A binder for this site on the Microbacteriaceae nicotinamidase has to satisfy two kinds of chemistry at once. The loops and helices present aromatic and aliphatic side chains among acids, amides and a lysine, so nonpolar surface must be covered without stranding the polar groups beside it.

Target sequence: MAKALLVIDVQVDFCEGGVLACAGGAITAKRITEHLESNKGAYDYVIASRDWHKANNENGGHFAAKDESPDFKTSWPEHCVEDELGSQYHANLDTSLIDIHIKKGQGANGYSIFEGIDDAGTSFPDLVNDLQITQVDVVGIATDYCVLASSMDAKKFGLAVRVITGLTAGVSQDSTENAIDDMVDRGIEVNPVYEAN

Starting nanobody (VHH) sequence: DVQLVESGGGLVQAGGSLGLSCAASGTISDIFVVGWYRQAPGKQREMVATSGLFFGPYYADSAKGRFTISRDNAKNTVYLQMNSLKPEDTAVYYCNYLRPIRLGDFVDYWGQGTQVTVSS

In silico complex, binder last:
Amino acid sequence: MAKALLVIDVQVDFCEGGVLACAGGAITAKRITEHLESNKGAYDYVIASRDWHKANNENGGHFAAKDESPDFKTSWPEHCVEDELGSQYHANLDTSLIDIHIKKGQGANGYSIFEGIDDAGTSFPDLVNDLQITQVDVVGIATDYCVLASSMDAKKFGLAVRVITGLTAGVSQDSTENAIDDMVDRGIEVNPVYEAN
Amino acid sequence: DVQLVESGGGLVQAGGSLGLSCAASGTISDIFVVGWYRQAPGKQREMVATSGLFFGPYYADSAKGRFTISRDNAKNTVYLQMNSLKPEDTAVYYCNYLRPIRLGDFVDYWGQGTQVTVSS
């Protein structure tokens, strides 16, 4: 019944100058804002997610253990720590255009918006059902990580899913290309540009 | 096939300096993180320094302030400048290139190692 835009993890730490910066993070944030400004009324809900990790905590293995180094495979340096600058939305993303905010990774390991909760403690899957969302466009950071995981979960949950790759930034070229192929194979629509209808 | 070749190791007196380099022989199409690791006799391999393409660098506590990682992406080469060397830095030093394939799937490239020996 309803259509939403999912804006995945457009945060300072994933953009240029951040702890786990992706190339094109800042321009992606700007392009998402421009997309929303140019397409008012295209979505019933604009829902944004953020990683919101605990400081001095392994976050379920997402941060490297005390006295260990991150491997950059499954464990990472501290990033997107709750209430710190790195966890905030990038300045180029106009947050006045966002209806619902989802936080994930609070003491836990994971990549998908489906693992997140809103400020009231409602899980994202429950919100999807409560708001009768049946279609989503997915944008944000990173194409090959959190965007991929969130899109796969959305498809598995039964939603019609479209990823707009011109509004995403990826970690690496090979893994981004593979992520796109995997999404297409799963029946996710993947387009470089937004198309109405 | 890609091989990583370390150079610059050797014998140096405490307080001295060494520069290590690591060059790829072959084509690496997509590098995410590069790093230097070391293994002393009887110890596990440990990270010394790592650097992402767009983030870092990161250092082990034992290396901070004395070691500097750098990379030359055009030459596909990573460097480790080691200053104020201590006998405790004696180890085989390995370079590592990390290439992601998909979420949860990675390829590691490791060099054969270069010996660094710091005499007192």

All structures and binding outcomes here were computed, and no experimental measurement stands behind them. In each round, a script chose edits to the best design so far, called the reference. Residues are numbered sequentially along each chain, not by an antibody scheme.

## Round 1: F32E+D108I

With F32E+D108I in the binder, predicted binding worsened greatly. In the reference, F32 of CDR1 lay against target W76 and V171, and D108 of CDR3 formed a salt bridge with target K73. The variant could not be placed reliably on the target. A charge at a nonpolar contact and the loss of an ion pair were both plausible causes, and the starting design remained the reference.

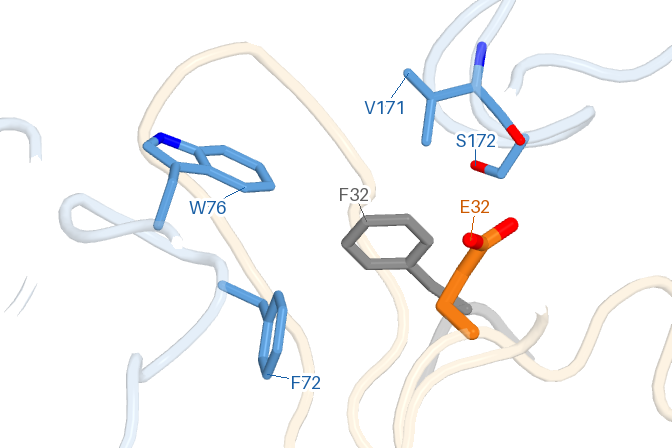
F32E near target F72, W76, V171 and S172, with the old side chain gray, the new one orange and target residues blue, as in all close-ups. Here and below, any dashes link polar atoms that lie close in one sampled model; the text follows the consensus of the predictions, so the two can differ.

## Round 2: D30E+T50V

Modelled engagement of the target by the D30E+T50V variant was essentially unchanged. In CDR1, E30 kept a hydrogen bond to the backbone of target Q173 but lost those to S172 and the D174 backbone, while escaping the nearby negative charge of D174. In CDR2, V50 rested on target F72, which T50 had only grazed. Gains and losses may have cancelled, and neither edit was kept.

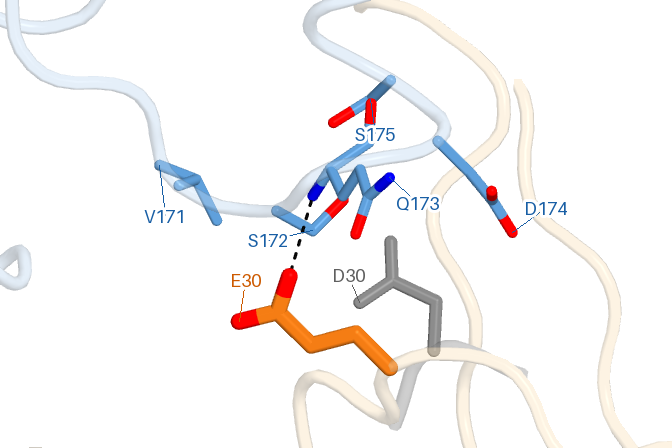
D30E beside target S172, Q173 and D174.

## Round 3: F54H+P100L

The binder bearing F54H+P100L was predicted to hold the target better than the reference. In CDR3, P100 had touched target S172, whereas L100 reached Y145, V171 and S175. In CDR2, H54 kept the contact with target A23 but lost that with A21. The leucine's added nonpolar packing was a plausible source of the gain, although neither edit was tested alone. Both were carried forward.

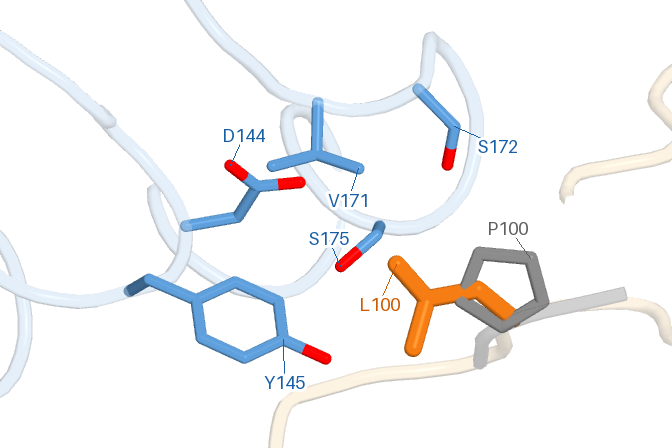
P100L among target Y145, V171, S172 and S175.

## Round 4: F55E

With F55E, computed binding came out far weaker than for the reference. This CDR2 position lay against target L20 and F72 both before and after the edit. The likely cost was therefore chemical: a carboxylate would shed water beside nonpolar side chains that offer it nothing in return. F55 was retained.

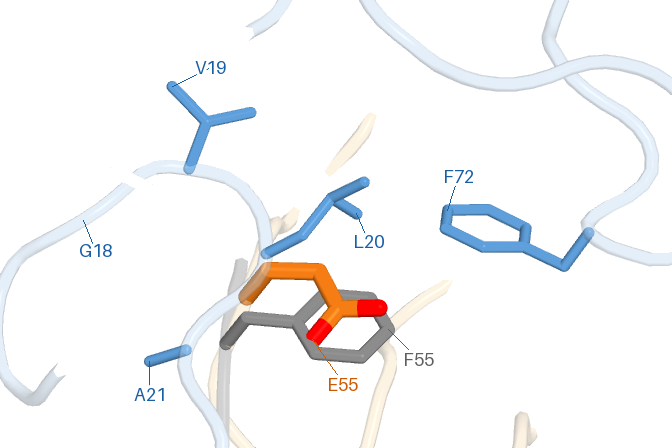
F55E beside target V19, L20 and F72.

## Round 5: T50Q

T50Q brought no appreciable change in predicted binding. Where the binder's threonine had only brushed target F72, glutamine lay against the ring and hydrogen-bonded to the backbone of target P70. The new contacts may only have repaid the cost of ordering and desolvating a longer polar side chain. The reference stood.

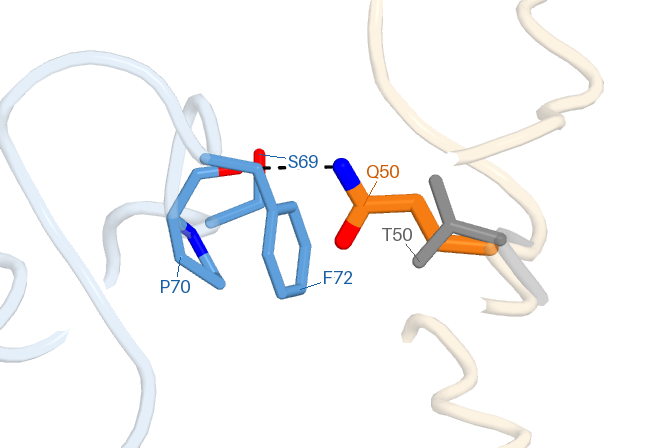
T50Q near target S69, P70 and F72.

## Round 6: S29D+F55W+L103S

The interface of S29D+F55W+L103S was predicted to be worse than that of the reference. In CDR3, L103 had fitted against target Y111, Y145 and L148, but serine reached only Y145. Binder W55 kept target L20 and F72 and added V19, while D29 in CDR1 lost a marginal contact with target D174. Uncovering the tyrosine-lined patch was a reasonable explanation, though the edits could not be separated. None was kept.

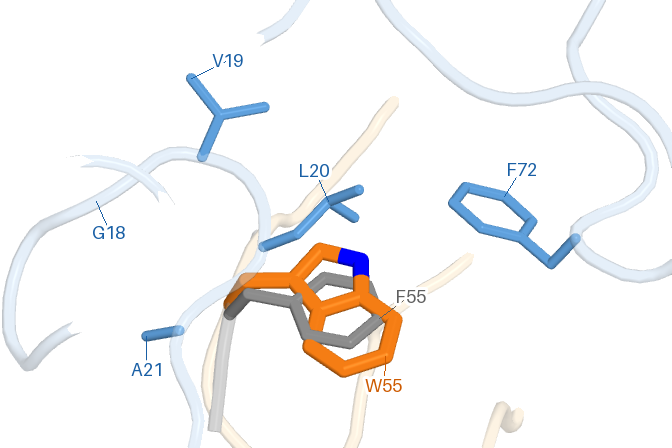
F55W beside target V19, L20 and F72.

## Round 7: V34M+I101Q+L103M

With V34M+I101Q+L103M in the binder, predicted binding improved. M103 met the same target residues as leucine (Y111, Y145 and L148), Q101 kept its backbone hydrogen bond to target N178, and position 34 made no lasting target contact in either form. Elsewhere, binder Y58 traded a hydrogen bond to the target V19 backbone for packing against S69 and P70, and binder D30 lost both its hydrogen bond and its like-charge approach to target D174. These shifts did not clearly explain the gain. The variant became the reference.

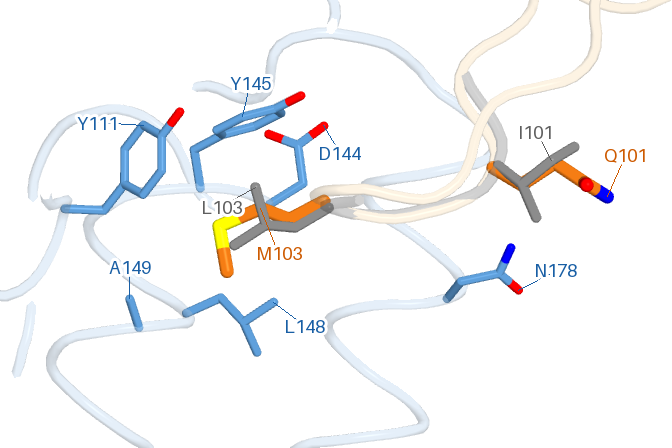
L103M and I101Q with target Y111, Y145, L148 and N178.

## Round 8: R102L

Modelled engagement by the R102L variant waned. R102 in CDR3 had lain along target N178 and formed a salt bridge with D182. Leucine kept the N178 contact and added target A179, but could not pair with the acid. Charge pairing appeared to be worth more on this helix than extra packing, and R102 stayed.

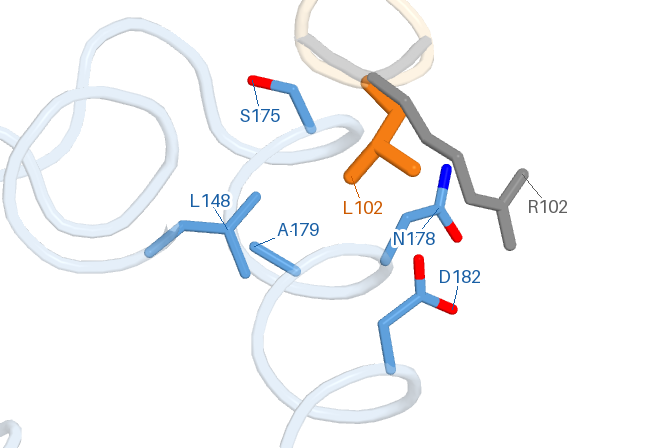
R102L beside target N178, A179 and D182.

## Round 9: G104A+F106L+D108G

The binder bearing G104A+F106L+D108G was predicted to hold the target far less well than the reference. Within CDR3, A104 gained a backbone hydrogen bond to target Y145 and L106 still touched target K73, but G108 abolished the salt bridge to that lysine. CDR2 contacts also rearranged, with binder Y58 replacing T50 against target F72. The lost ion pair and altered loop flexibility may both have contributed. The edits were discarded.

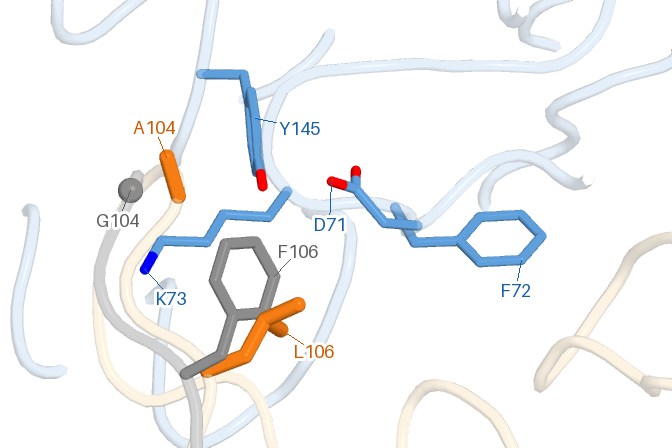
F106L and G104A near target F72, K73 and Y145.

## Round 10: H54F+F55M

With H54F+F55M, computed binding came out much weaker than for the reference. Binder position 54 touched target A23 either way. F55 had covered target V19, L20, A21 and F72, whereas methionine met only L20 and F72. A flexible chain may fill this patch less well than a flat ring, although the reversion at 54 could have shared the cost. The reference was unchanged.

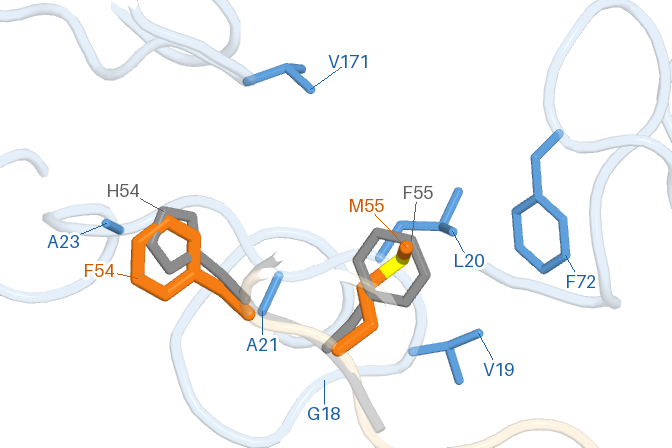
F55M and H54F with target V19, L20, A21, A23 and F72.

## Round 11: Y58N+R102N

Y58N+R102N marked a regression in predicted binding. Y58 in CDR2 had spanned target S69, P70 and P77, while the smaller asparagine scarcely reached P70. Binder N102 stayed against target N178 without the salt bridge to D182, echoing round 8, and binder T50 lost its packing against target F72. Reduced ring packing and the missing charge probably both mattered. Neither edit was kept.

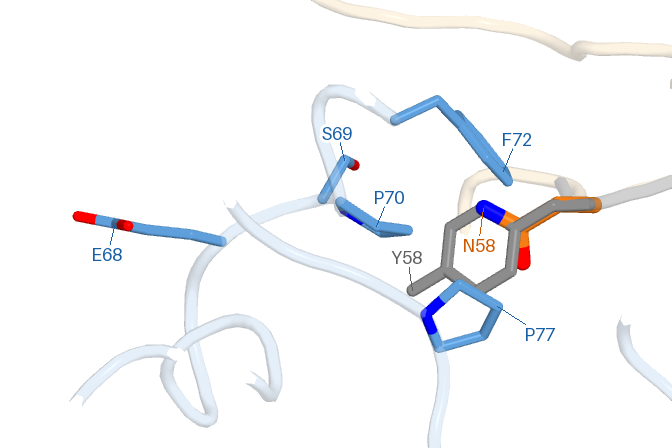
Y58N beside target S69, P70 and P77.

## Round 12: F32R

The interface of F32R was predicted to be far worse than that of the reference. The binder lost the ring that had lain against target W76 and V171, and no dependable binding geometry emerged. This single edit showed that position 32 was sensitive in its own right. Together with round 1, it suggested that the nonpolar patch accepts neither charge. F32 was retained.

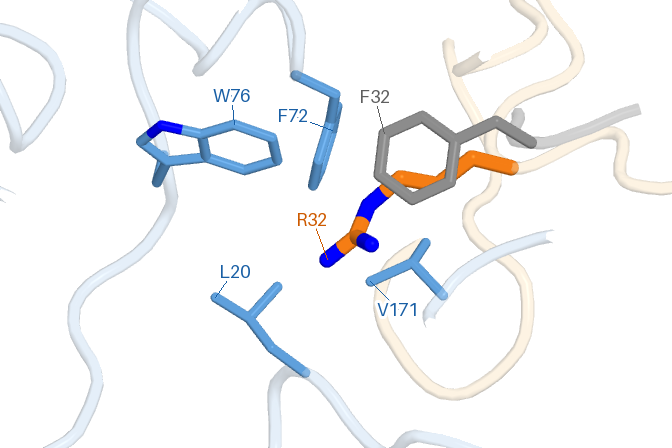
F32R near target L20, F72, W76 and V171.

## Round 13: R99K

With R99K in the binder, predicted binding improved. Both side chains formed a salt bridge from CDR3 to target D174. Binder D30 regained hydrogen bonds to target S172 and the D174 backbone, along with its proximity to that acid, but the same shifts had accompanied the loss in round 10. Lysine may have suited the ion pair's geometry better, though the contacts did not settle this. R99K was carried forward.

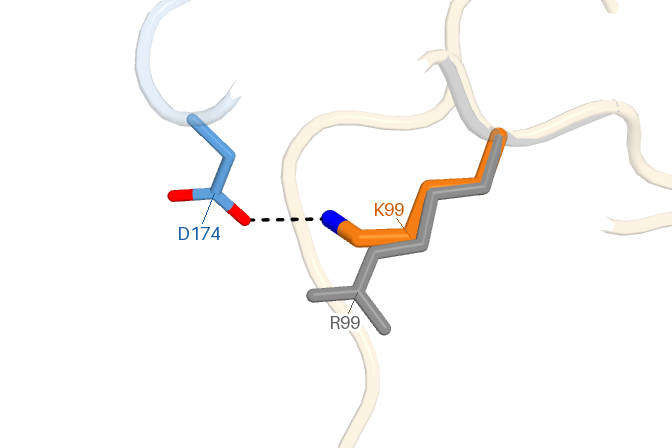
R99K opposite target D174.

## Round 14: D108V

Modelled engagement by the D108V variant weakened. Valine only grazed target K73, with which aspartate had formed a salt bridge, and binder M103 lost contact with target L148. Position 108 had changed alongside other edits in rounds 1 and 9, and this isolated result supported a real contribution from the ion pair. D108 stayed.

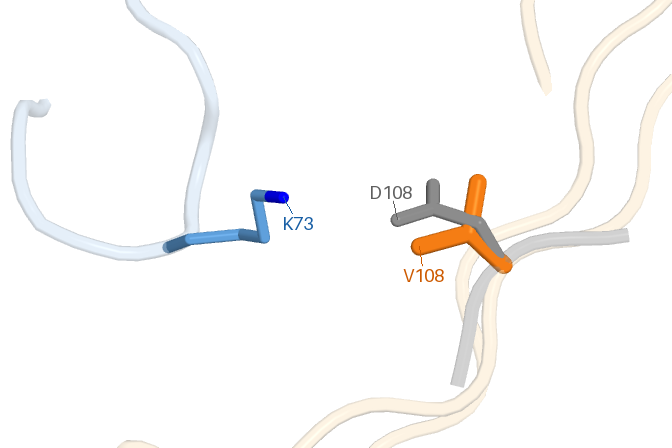
D108V opposite target K73.

## Round 15: H54F+M103L

The binder bearing H54F+M103L was predicted to hold the target less well than the reference. Both edits restored starting residues. F54 touched target A23 as histidine had, while L103 kept target Y111 and Y145 but missed L148, and binder F55 lost target V19. Leucine had reached L148 in earlier designs, so side-chain length alone was an unlikely explanation. The result favored H54 and M103 as a pair, and both were retained.

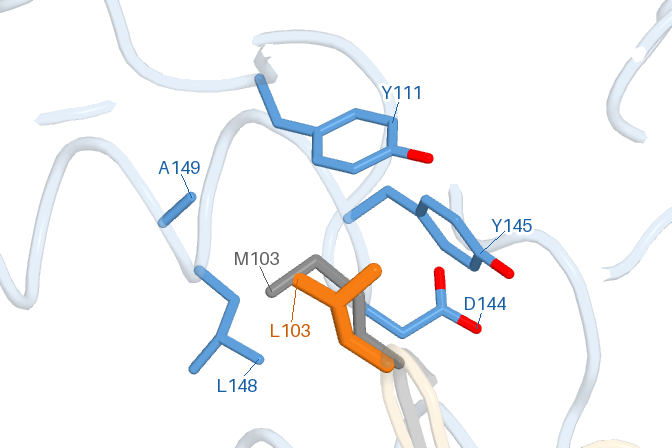
M103L among target Y111, Y145 and L148.

## Round 16: V33K+Y58R

With V33K+Y58R, computed binding came out far weaker than for the reference. V33 in CDR1 had rested on target F72, and Y58 on target S69, P70 and P77. The variant had no trustworthy placement from which to read new contacts. Long cationic side chains probably suited this ring-rich loop poorly, but neither edit could be singled out. The reference stood.

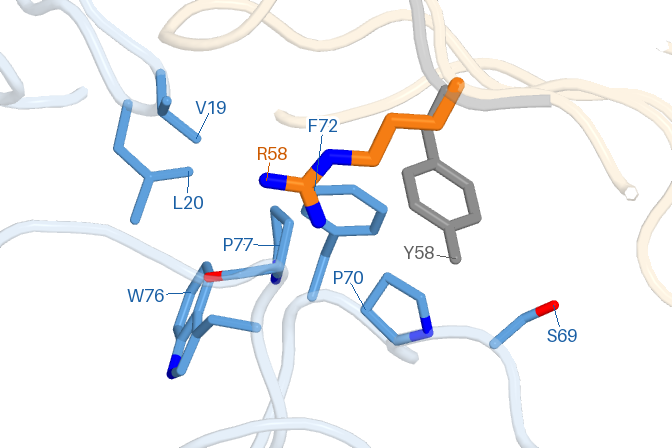
Y58R near target S69, P70, F72 and P77, with the variant laid onto the earlier design's pose.

## The resulting design and the target's preferences

The best design overall came from round 13. It carried V34M+F54H+R99K+P100L+I101Q+L103M, had a confidently modelled interface, and was predicted to bind far better than the starting nanobody.

Final sequence: DVQLVESGGGLVQAGGSLGLSCAASGTISDIFVMGWYRQAPGKQREMVATSGLHFGPYYADSAKGRFTISRDNAKNTVYLQMNSLKPEDTAVYYCNYLKLQRMGDFVDYWGQGTQVTVSS

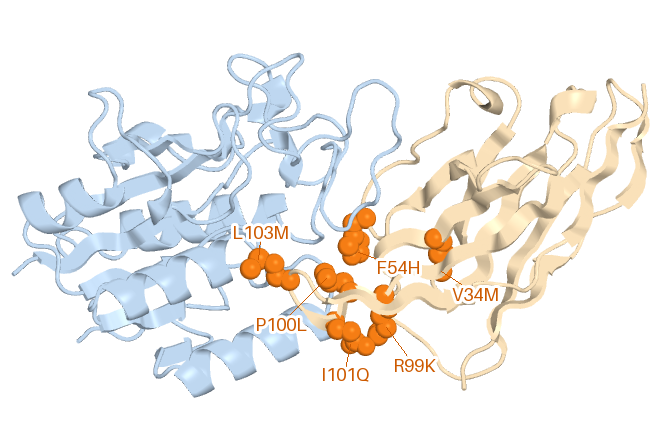
The whole final complex, with the target pale blue, the binder pale orange and side chains that differ from the start as orange spheres.

The predictions favored a nonpolar core flanked by complementary charges. In the core, phenylalanine suited binder position 32, against target W76 and V171, and position 55, against target V19, L20 and F72. On the less direct evidence of combined edits, they also favored binder V33 and Y58 on the target loop around F72, H54 beside target A23, and sizeable nonpolar side chains, L100 and M103, around target Y145.

Among the charges, they favored lysine over arginine at binder position 99 for target D174, arginine at 102 for target D182, and aspartate at 108 for target K73. Binder positions 30 and 50 tolerated the substitutions tried, without benefit. The changes to avoid were a charge at 32 or 55, which brought large predicted losses, removal of the salt bridges at 102 or 108, and, more tentatively, charged residues at 33 or 58 and small polar ones at 58 or 103.